Client: The site on this DUF6134 family protein from Rhodospirillales mixes arginines, acidic residues and hydrophobic side chains. How does a 72-residue minibinder suit all three?

Target sequence: MAFMLAVLFAGYFTQPAQADDPWRGIFIYTISRDGTPIGQQRMEFVNDGAKLRVISHTELAVTLLGLTLYGFNQQVEEVRTGDRIMSLTSEADDDGKDRKVNLTLEGEVLKGDYNGNDRAIDPKLPTSLFWQKPQTGATYVLDTLRGRVREVTVKDLGAETVTLPVGRIEARHYQMTGDWTRDLWYDAAGVLVAGQLDKDGATIRQELQQRP

Starting binder: MRFAGYYISPKEFDEIRSAFIKALREERYDEALELIEKYKLTDEAVSIIVNEYLEELEEEKENDIWQGYSRR

The predicted pose of the binder on its target:
């Protein structure tokens, strides 16, 4: 009797007040191609009470016999106040191609450029960092690599158990098609725990390895 | 920045951009012209959209492993 009451009472005091805001600290994702590790993405969330900063660094290399066949490095800073992007910067070395995105909120429009090419973008879009769980149905995503609005359709494929380096996790599976084809898994707190895409006969897999 | 002869929200502009680019992909140039007239799109807005479409054509030629663009 007393032991069961103590368990219920402990559950009462550990209310999941933080369950609706997991966005703090550092998340590390491993990235593999057909099961072979090719790199890593680090996402850091910093909230100063006024703004949320999402800082992402992705580094990938596909090698064969000591030769780099594909190299990729990108750093993104996404800054938001509420549901609006205040600024987005990205610098990438995409297999030797320099890609720079610089966007700043001017009034109601996120303005700037990709490699000197003008952009005018809805500041309320989710980004291709995919840290936000996508809306189902037809929707738009801001591509951080090229500063482009991408049109996609998102299907909710339901709950499933995903086996990750961090353990077995119950996750919600979303499938994105249209301008991109990509699968995304989010846990109950809304944290991205896995992503996957298939391109040219290869599977690229992103898996949460470390969380705050 | 104004996209048109009168106010269009950024969200509405996403829809117009998407319809415009789809028309260009499908070589339905009369529909693209109809969008310009219907919404009184500014020269700047049209230039942004057209240049984004031209970038898409160049992107289709690239070897993207990580952020692969799906359309061909």
């Amino acid at each position: 009797m007393a032991f069961m009451l103590a368990v219920l009472f402990a559950g009462y005091f550990t209310q999941p007040a933080q369950a609706d805001d997991p966005w703090r600290g550092i998340f590390i994702y491993t990235i593999s191609r057909d099961g072979t590790p090719i790199g890593q993405q680090r996402m850091e969330f910093v909230n100063d009470g006024a703004k949320l900063r999402v800082i992402s660094h992705t580094e990938l290399a596909v090698t064969l016999l000591g030769l780099t066949l594909y190299g990729f490095n990108q750093q993104v800073e996404e800054v938001r106040t509420g549901d609006r992007i205040m600024s987005l910067t990205s610098e990438a070395d995409d297999d030797g191609k320099d890609r720079k995105v610089n966007l700043t909120l001017e009034g109601e429009v996120l303005k700037g450029d990709y490699n000197g090419n003008d952009r005018a973008i809805d500041p309320k879009l989710p980004t291709s960092l995919f840290w936000q769980k996508p809306q189902t149905g037809a929707t738009y995503v801001l591509d951080t690599l090229r500063g482009r609005v991408r049109e996609v359709t998102v299907k909710d494929l339901g709950a499933e158990t995903v086996t990750l380096p961090v353990g077995r996790i119950e996750a919600r599976h979303y499938q994105m098609t249209g301008d991109w084809t990509r699968d995304l898994w989010y846990d109950a707190a809304g944290v991205l725990v896995a992503g996957q895409l298939d391109k040219d006969g290869a599977t690229i897999r992103q898996e949460l390895q470390q969380r705050p | 920045m104004r996209f048109a002869g009168y106010y269009i929200s950024p969200k509405e502009f996403d829809e117009i951009r998407s319809a415009f680019i789809k028309a260009l992909r499908e070589e339905r140039y009369d529909e693209a012209l109809e969008l310009i007239e219907k919404y009184k799109l500014t020269d700047e807005a049209v230039s942004i959209i057209v240049n984004e479409y031209l970038e898409e054509l160049e992107e289709e030629k690239e070897n993207d492993i990580w952020q692969g663009y799906s359309r061909r």

Consultant: We can compare each variant with the reference, the best design so far. All structures and binding outcomes here are computed predictions, not measurements.

Client: In the binder's p.Lys11Glu + p.Asp64Asn, helix residue Lys11 grazes target Asp122, while loop residue Asp64 pairs with target Arg146 but lies near target Asp94. Is predicted affinity enhanced over the starting design?

Consultant: Yes, enhanced, and this becomes the reference. Glu11 still only grazes, while Asn64 hydrogen-bonds to target Tyr70 and Asp94. Relieving repulsion may help, but neither swap is isolated.

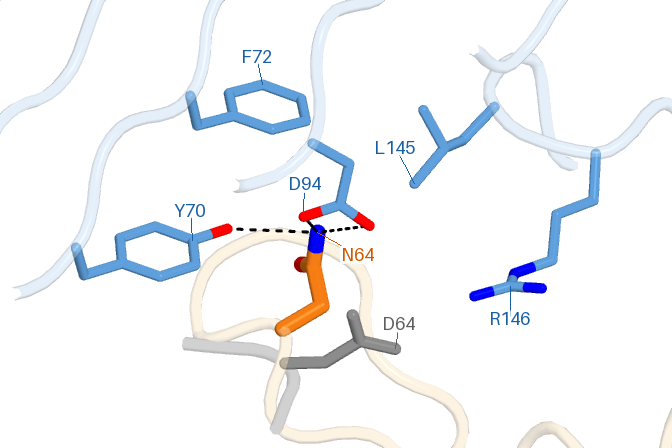
The p.Asp64Asn swap near target Tyr70, Asp94 and Arg146, with the old side chain gray, the new orange and target residues blue. Dashes in these pictures mark polar contacts in a single prediction; the text follows the consensus of the predictions, so the two can differ.

Client: In p.Pro10Gln + p.Glu55Tyr, Pro10 rests against target Glu108, Asp122 and Pro123, and helical Glu55 bonds with target Asn117 and Arg119. Is this a stronger predicted binder?

Consultant: No, far weaker, with no reliable placement on the target. Losing proline's rigidity or the glutamate's charge could be responsible.

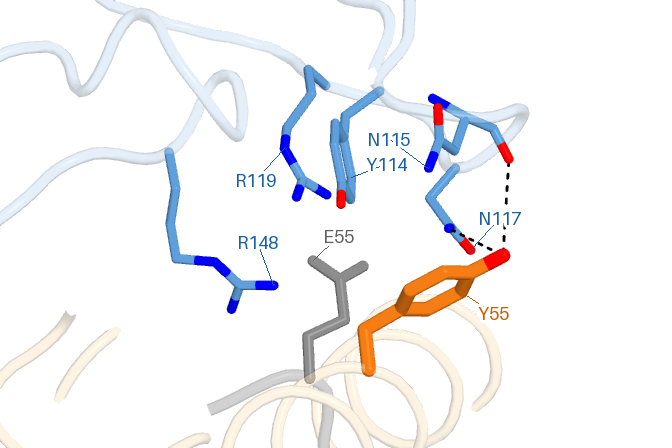
The p.Glu55Tyr swap near target Asn117 and Arg119.

Client: Take p.Glu52Asp + p.Glu59Gln, both in the third helix. Glu52's backbone hydrogen-bonds to target Arg148, and Glu59 pairs with target Arg146 and Arg150. Is the prediction better, worse or the same?

Consultant: Much worse, and the binding geometry is uncertain. Shortening one acid and neutralizing another may weaken the hold on these arginines.

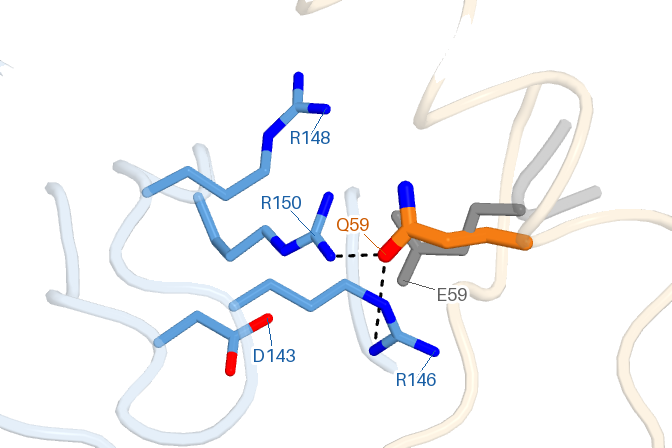
The p.Glu59Gln swap near target Arg146 and Arg150.

Client: With p.Met1Leu + p.Glu15Leu, terminal Met1 touches target Val109 and helical Glu15 brushes target Tyr140. Does stronger predicted binding result?

Consultant: No, it weakens. The leucines lie against those same partners, while binder Pro10 loses target Pro123. The contacts don't clearly explain the decline.

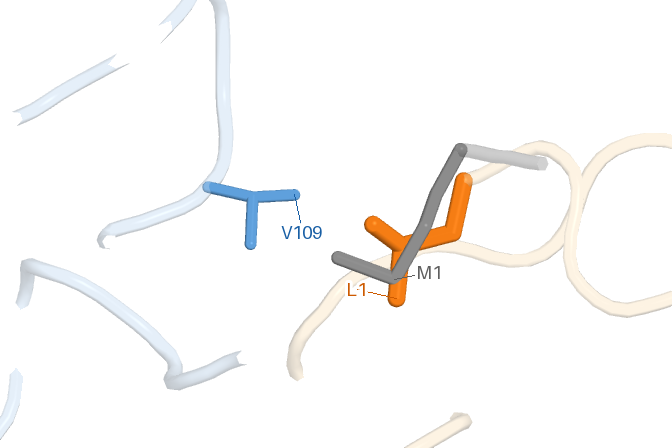
The p.Met1Leu swap beside target Val109.

Client: In p.Ile48Arg + p.Glu62Asp, helical Ile48 skims target Asp118 and Ala120, and loop residue Glu62 forms salt bridges with target Arg99 and Arg146. Is predicted affinity enhanced?

Consultant: No, greatly diminished, without a trustworthy pose. Aspartate may be too short to reach both arginines, or the added positive charge may be unwelcome.

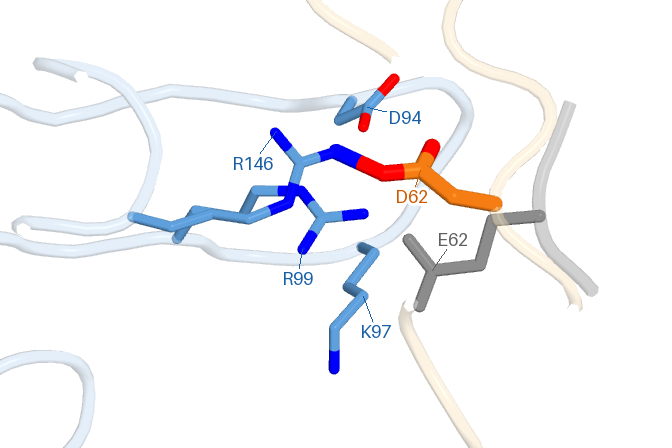
The p.Glu62Asp swap near target Arg99 and Arg146.

Client: For p.Asp14Thr + p.Ile49Leu, helical Asp14 touches target Tyr140 close to target Asp122, while Ile49 has no lasting partner. Is this a stronger predicted binder?

Consultant: Yes, stronger, so both swaps carry forward. Thr14 keeps the tyrosine contact without the charge conflict, and binder Glu15 now hydrogen-bonds to that tyrosine. Reduced repulsion is plausible, though Leu49, still without a partner, could contribute indirectly.

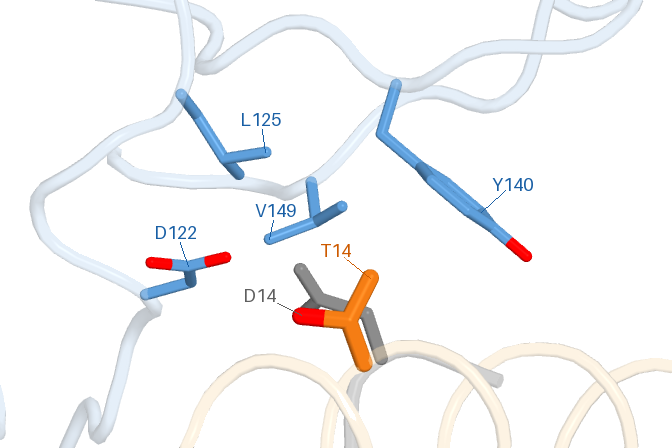
The p.Asp14Thr swap near target Asp122 and Tyr140.

Client: Consider p.Glu55Asp + p.Glu62Leu. Glu55 holds target Asn117 and Arg119, and Glu62 holds target Arg99 and Arg146. Is predicted binding better, worse or the same?

Consultant: Far worse. Asp55 keeps the Arg119 salt bridge but loses Asn117, and Leu62 hardly reaches either arginine. Losing the salt bridges at 62 is the likelier cause.

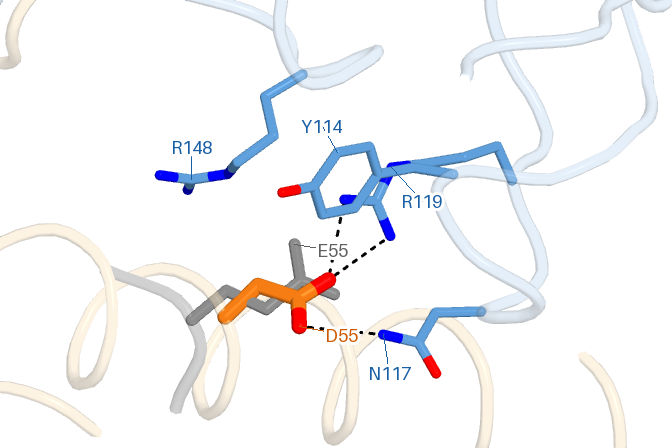
The p.Glu55Asp swap near target Asn117 and Arg119.

Client: In p.Asp43Glu + p.Asn64Asp, helical Asp43 has no steady contact, and Asn64 hydrogen-bonds to target Tyr70 and Asp94. Does stronger predicted binding result?

Consultant: No, it roughly matches the reference, which stays. Glu43 finds no partner, and Asp64 regains both the target Arg146 salt bridge and the Asp94 repulsion. These may offset each other, which cautions against crediting Asn64 for the earlier gain.

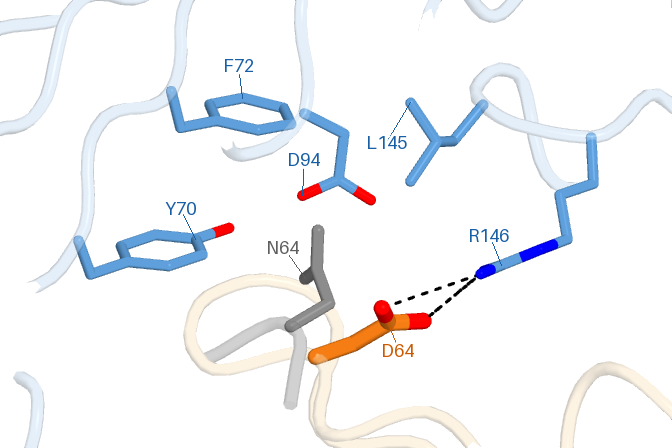
The p.Asn64Asp swap near target Tyr70, Asp94 and Arg146.

Client: With p.Gly5Ala + p.Glu55Asp, loop residue Gly5 has no regular partner, and Glu55 again starts against target Asn117 and Arg119. Is predicted affinity enhanced?

Consultant: Yes, enhanced, giving a new reference. Asp55 now pairs with target Arg119, Arg146 and Arg148, while Ala5 makes no steady contact but might stiffen its loop. The credit can't be divided, but Asp55's presence here points to Leu62 for the earlier loss.

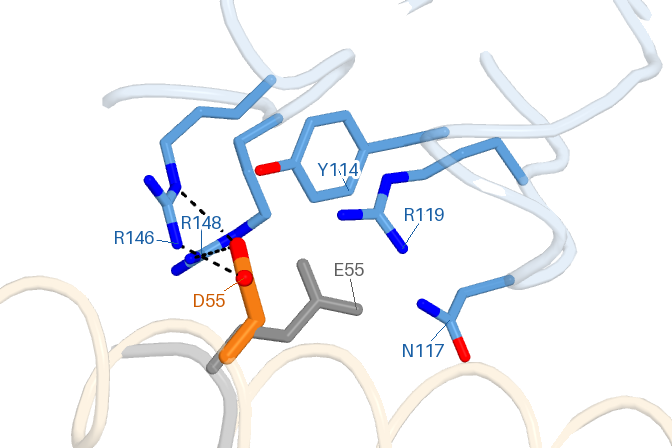
The p.Glu55Asp swap near target Arg119, Arg146 and Arg148.

Client: In p.Glu56Gly + p.Glu62Lys, helical Glu56 pairs with target Arg148, and Glu62 with target Arg99 and Arg146. Is this a stronger predicted binder?

Consultant: No, much weaker. Gly56 scarcely meets Arg148, and Lys62 trades its salt bridges for backbone-mediated hydrogen bonds with target Asp95 and Arg146. Charge reversal probably hurts, and glycine may loosen the helix.

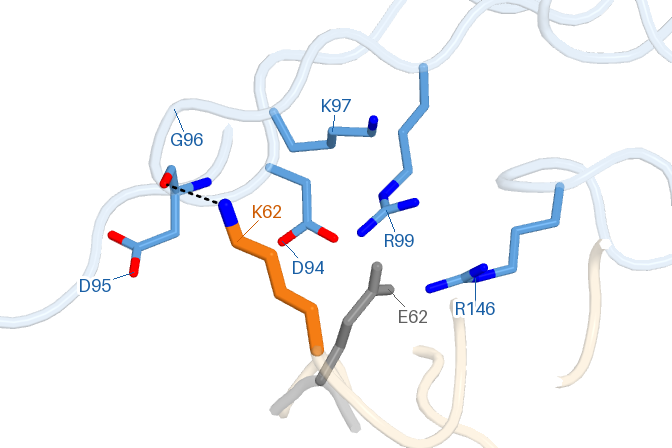
The p.Glu62Lys swap near target Asp95, Arg99 and Arg146.

Client: For p.Ile48Ala + p.Glu62Asn, Ile48 leans on target Asp118, and Glu62 bridges target Arg99 and Arg146. Is the prediction better, worse or the same?

Consultant: Far worse. Ala48 touches target Asp118 and Arg119, Asn62 rests on target Lys97, and binder Asp55 loses target Arg146 and Arg148. A neutral amide seems a poor substitute for the acid, though Ala48 may share the blame.

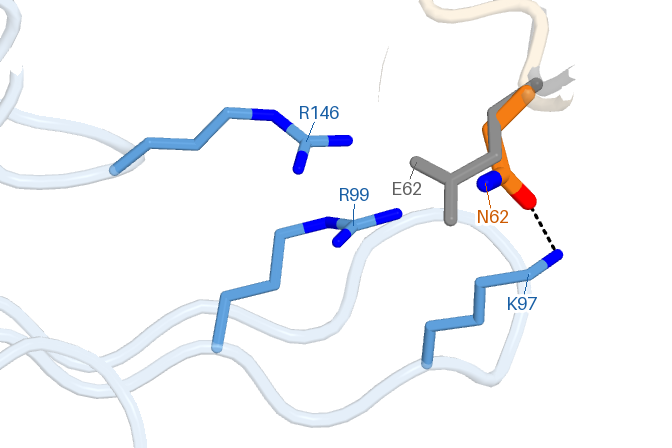
The p.Glu62Asn swap near target Lys97, Arg99 and Arg146.

Client: In p.Met1Lys + p.Tyr7Phe, Met1 contacts target Lys111 and Ala120, and loop residue Tyr7 hydrogen-bonds to target Glu108. Does stronger predicted binding result?

Consultant: No, it weakens. Neither new residue keeps a steady contact. Phenylalanine lacks the bonding hydroxyl, and Lys1 may be repelled by target Lys111.

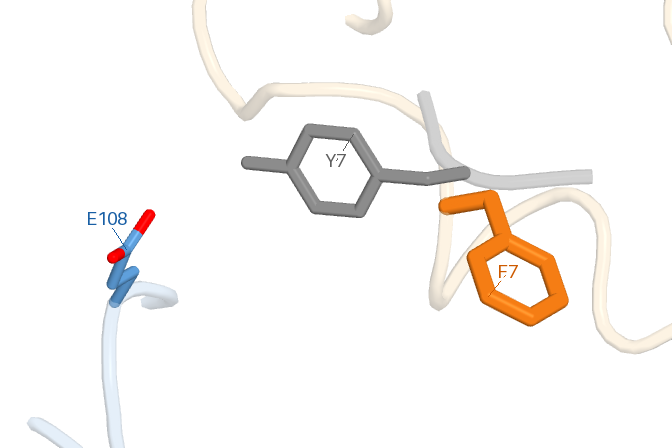
The p.Tyr7Phe swap beside target Glu108.

Client: Take p.Ile48Leu + p.Glu62Ile, where Ile48 meets target Asp118 and Glu62 pairs with target Arg99 and Arg146. Is predicted affinity enhanced?

Consultant: No, sharply diminished. Leu48 shifts to target Arg119 and Ala120, and Ile62 to target Lys97. Since the swap at 48 is conservative, the missing salt bridges are again the main suspect.

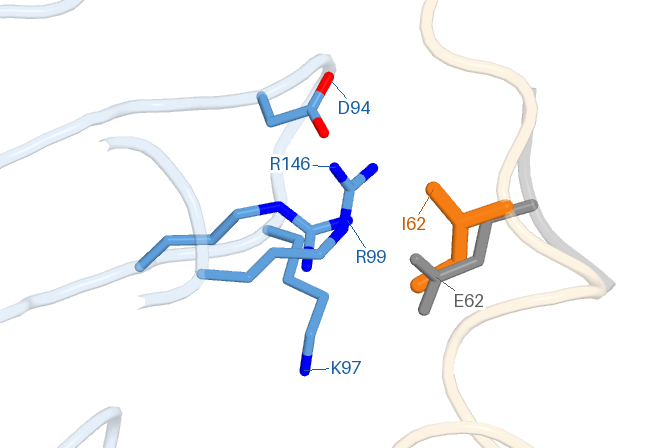
The p.Glu62Ile swap near target Lys97, Arg99 and Arg146.

Client: With p.Asp55Trp + p.Asn63Trp, Asp55 engages target Arg119, Arg146 and Arg148, while loop residue Asn63 skims target Tyr70, Lys199 and Asp200. Is this a stronger predicted binder?

Consultant: No, far weaker. Trp55 lies against target Tyr114, Asn115 and Asn117, and Trp63 against target Lys199. Aromatic bulk apparently cannot replace the charge pairing.

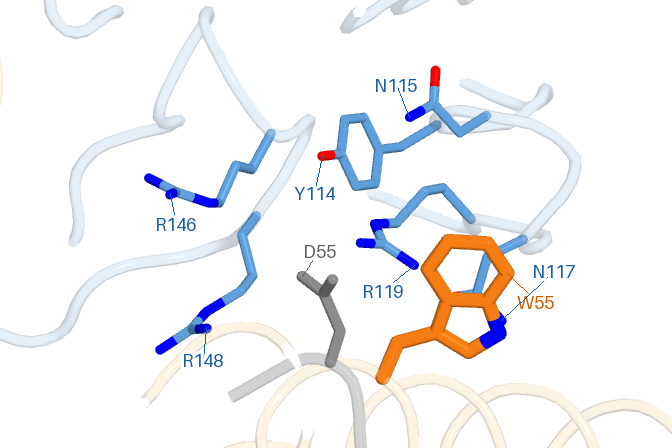
The p.Asp55Trp swap near target Tyr114, Asn117 and Arg119.

Client: In p.Glu59Ala + p.Arg71Lys, Glu59 pairs with target Arg148 and Arg150, and tail residue Arg71 with target Asp179. Is predicted binding better, worse or the same?

Consultant: Worse. Ala59 keeps only a touch on target Arg146, and Lys71 has no stable partner. Salt bridges disappear at both positions, so either could explain it.

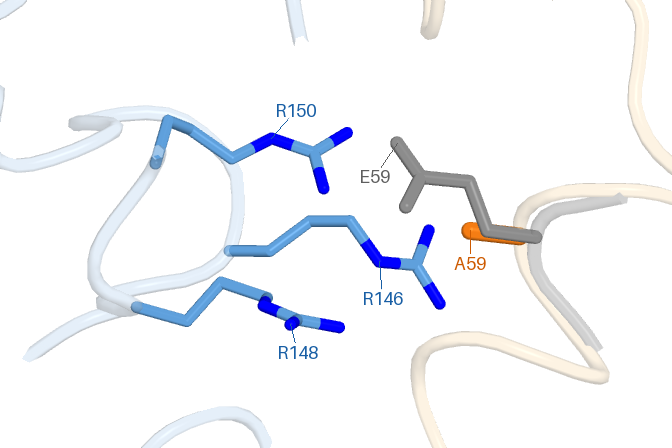
The p.Glu59Ala swap near target Arg146, Arg148 and Arg150.

Client: Which design comes out best overall?

Consultant: The one carrying p.Gly5Ala + p.Lys11Glu + p.Asp14Thr + p.Ile49Leu + p.Glu55Asp + p.Asp64Asn. It is predicted to bind far better than the start, with a confidently modelled interface.

Final binder: MRFAAYYISPEEFTEIRSAFIKALREERYDEALELIEKYKLTDEAVSILVNEYLDELEEEKENNIWQGYSRR

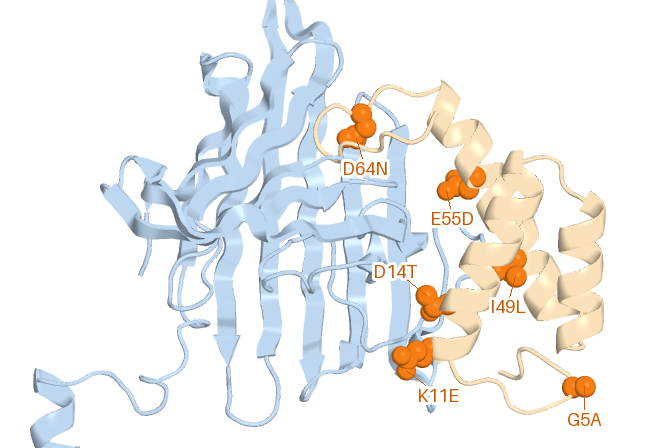
The final complex, with the target pale blue, the binder pale orange and side chains differing from the start as orange spheres.

Client: So what does this target want?

Consultant: The predictions favor acids at binder positions 52, 55, 56, 59 and 62, facing target Arg99, Arg119, Arg146, Arg148 and Arg150. Glu62 has the strongest case: every variant replacing it fares far worse, even with aspartate, though each carries a second swap. Position 55 accepts aspartate or glutamate.

Elsewhere, they favor neutral threonine at binder position 14, near target Asp122, while 64 accepts asparagine or aspartate. Binder Met1, Tyr7, Pro10 and Arg71 appear worth keeping. Binder Trp66 nestles among target Ile31, Leu60, Phe72 and Ile204, suggesting a hydrophobic anchor, although no swap tests it. Above all, the predictions argue against replacing the arginine-facing acids with neutral, aromatic or positive side chains.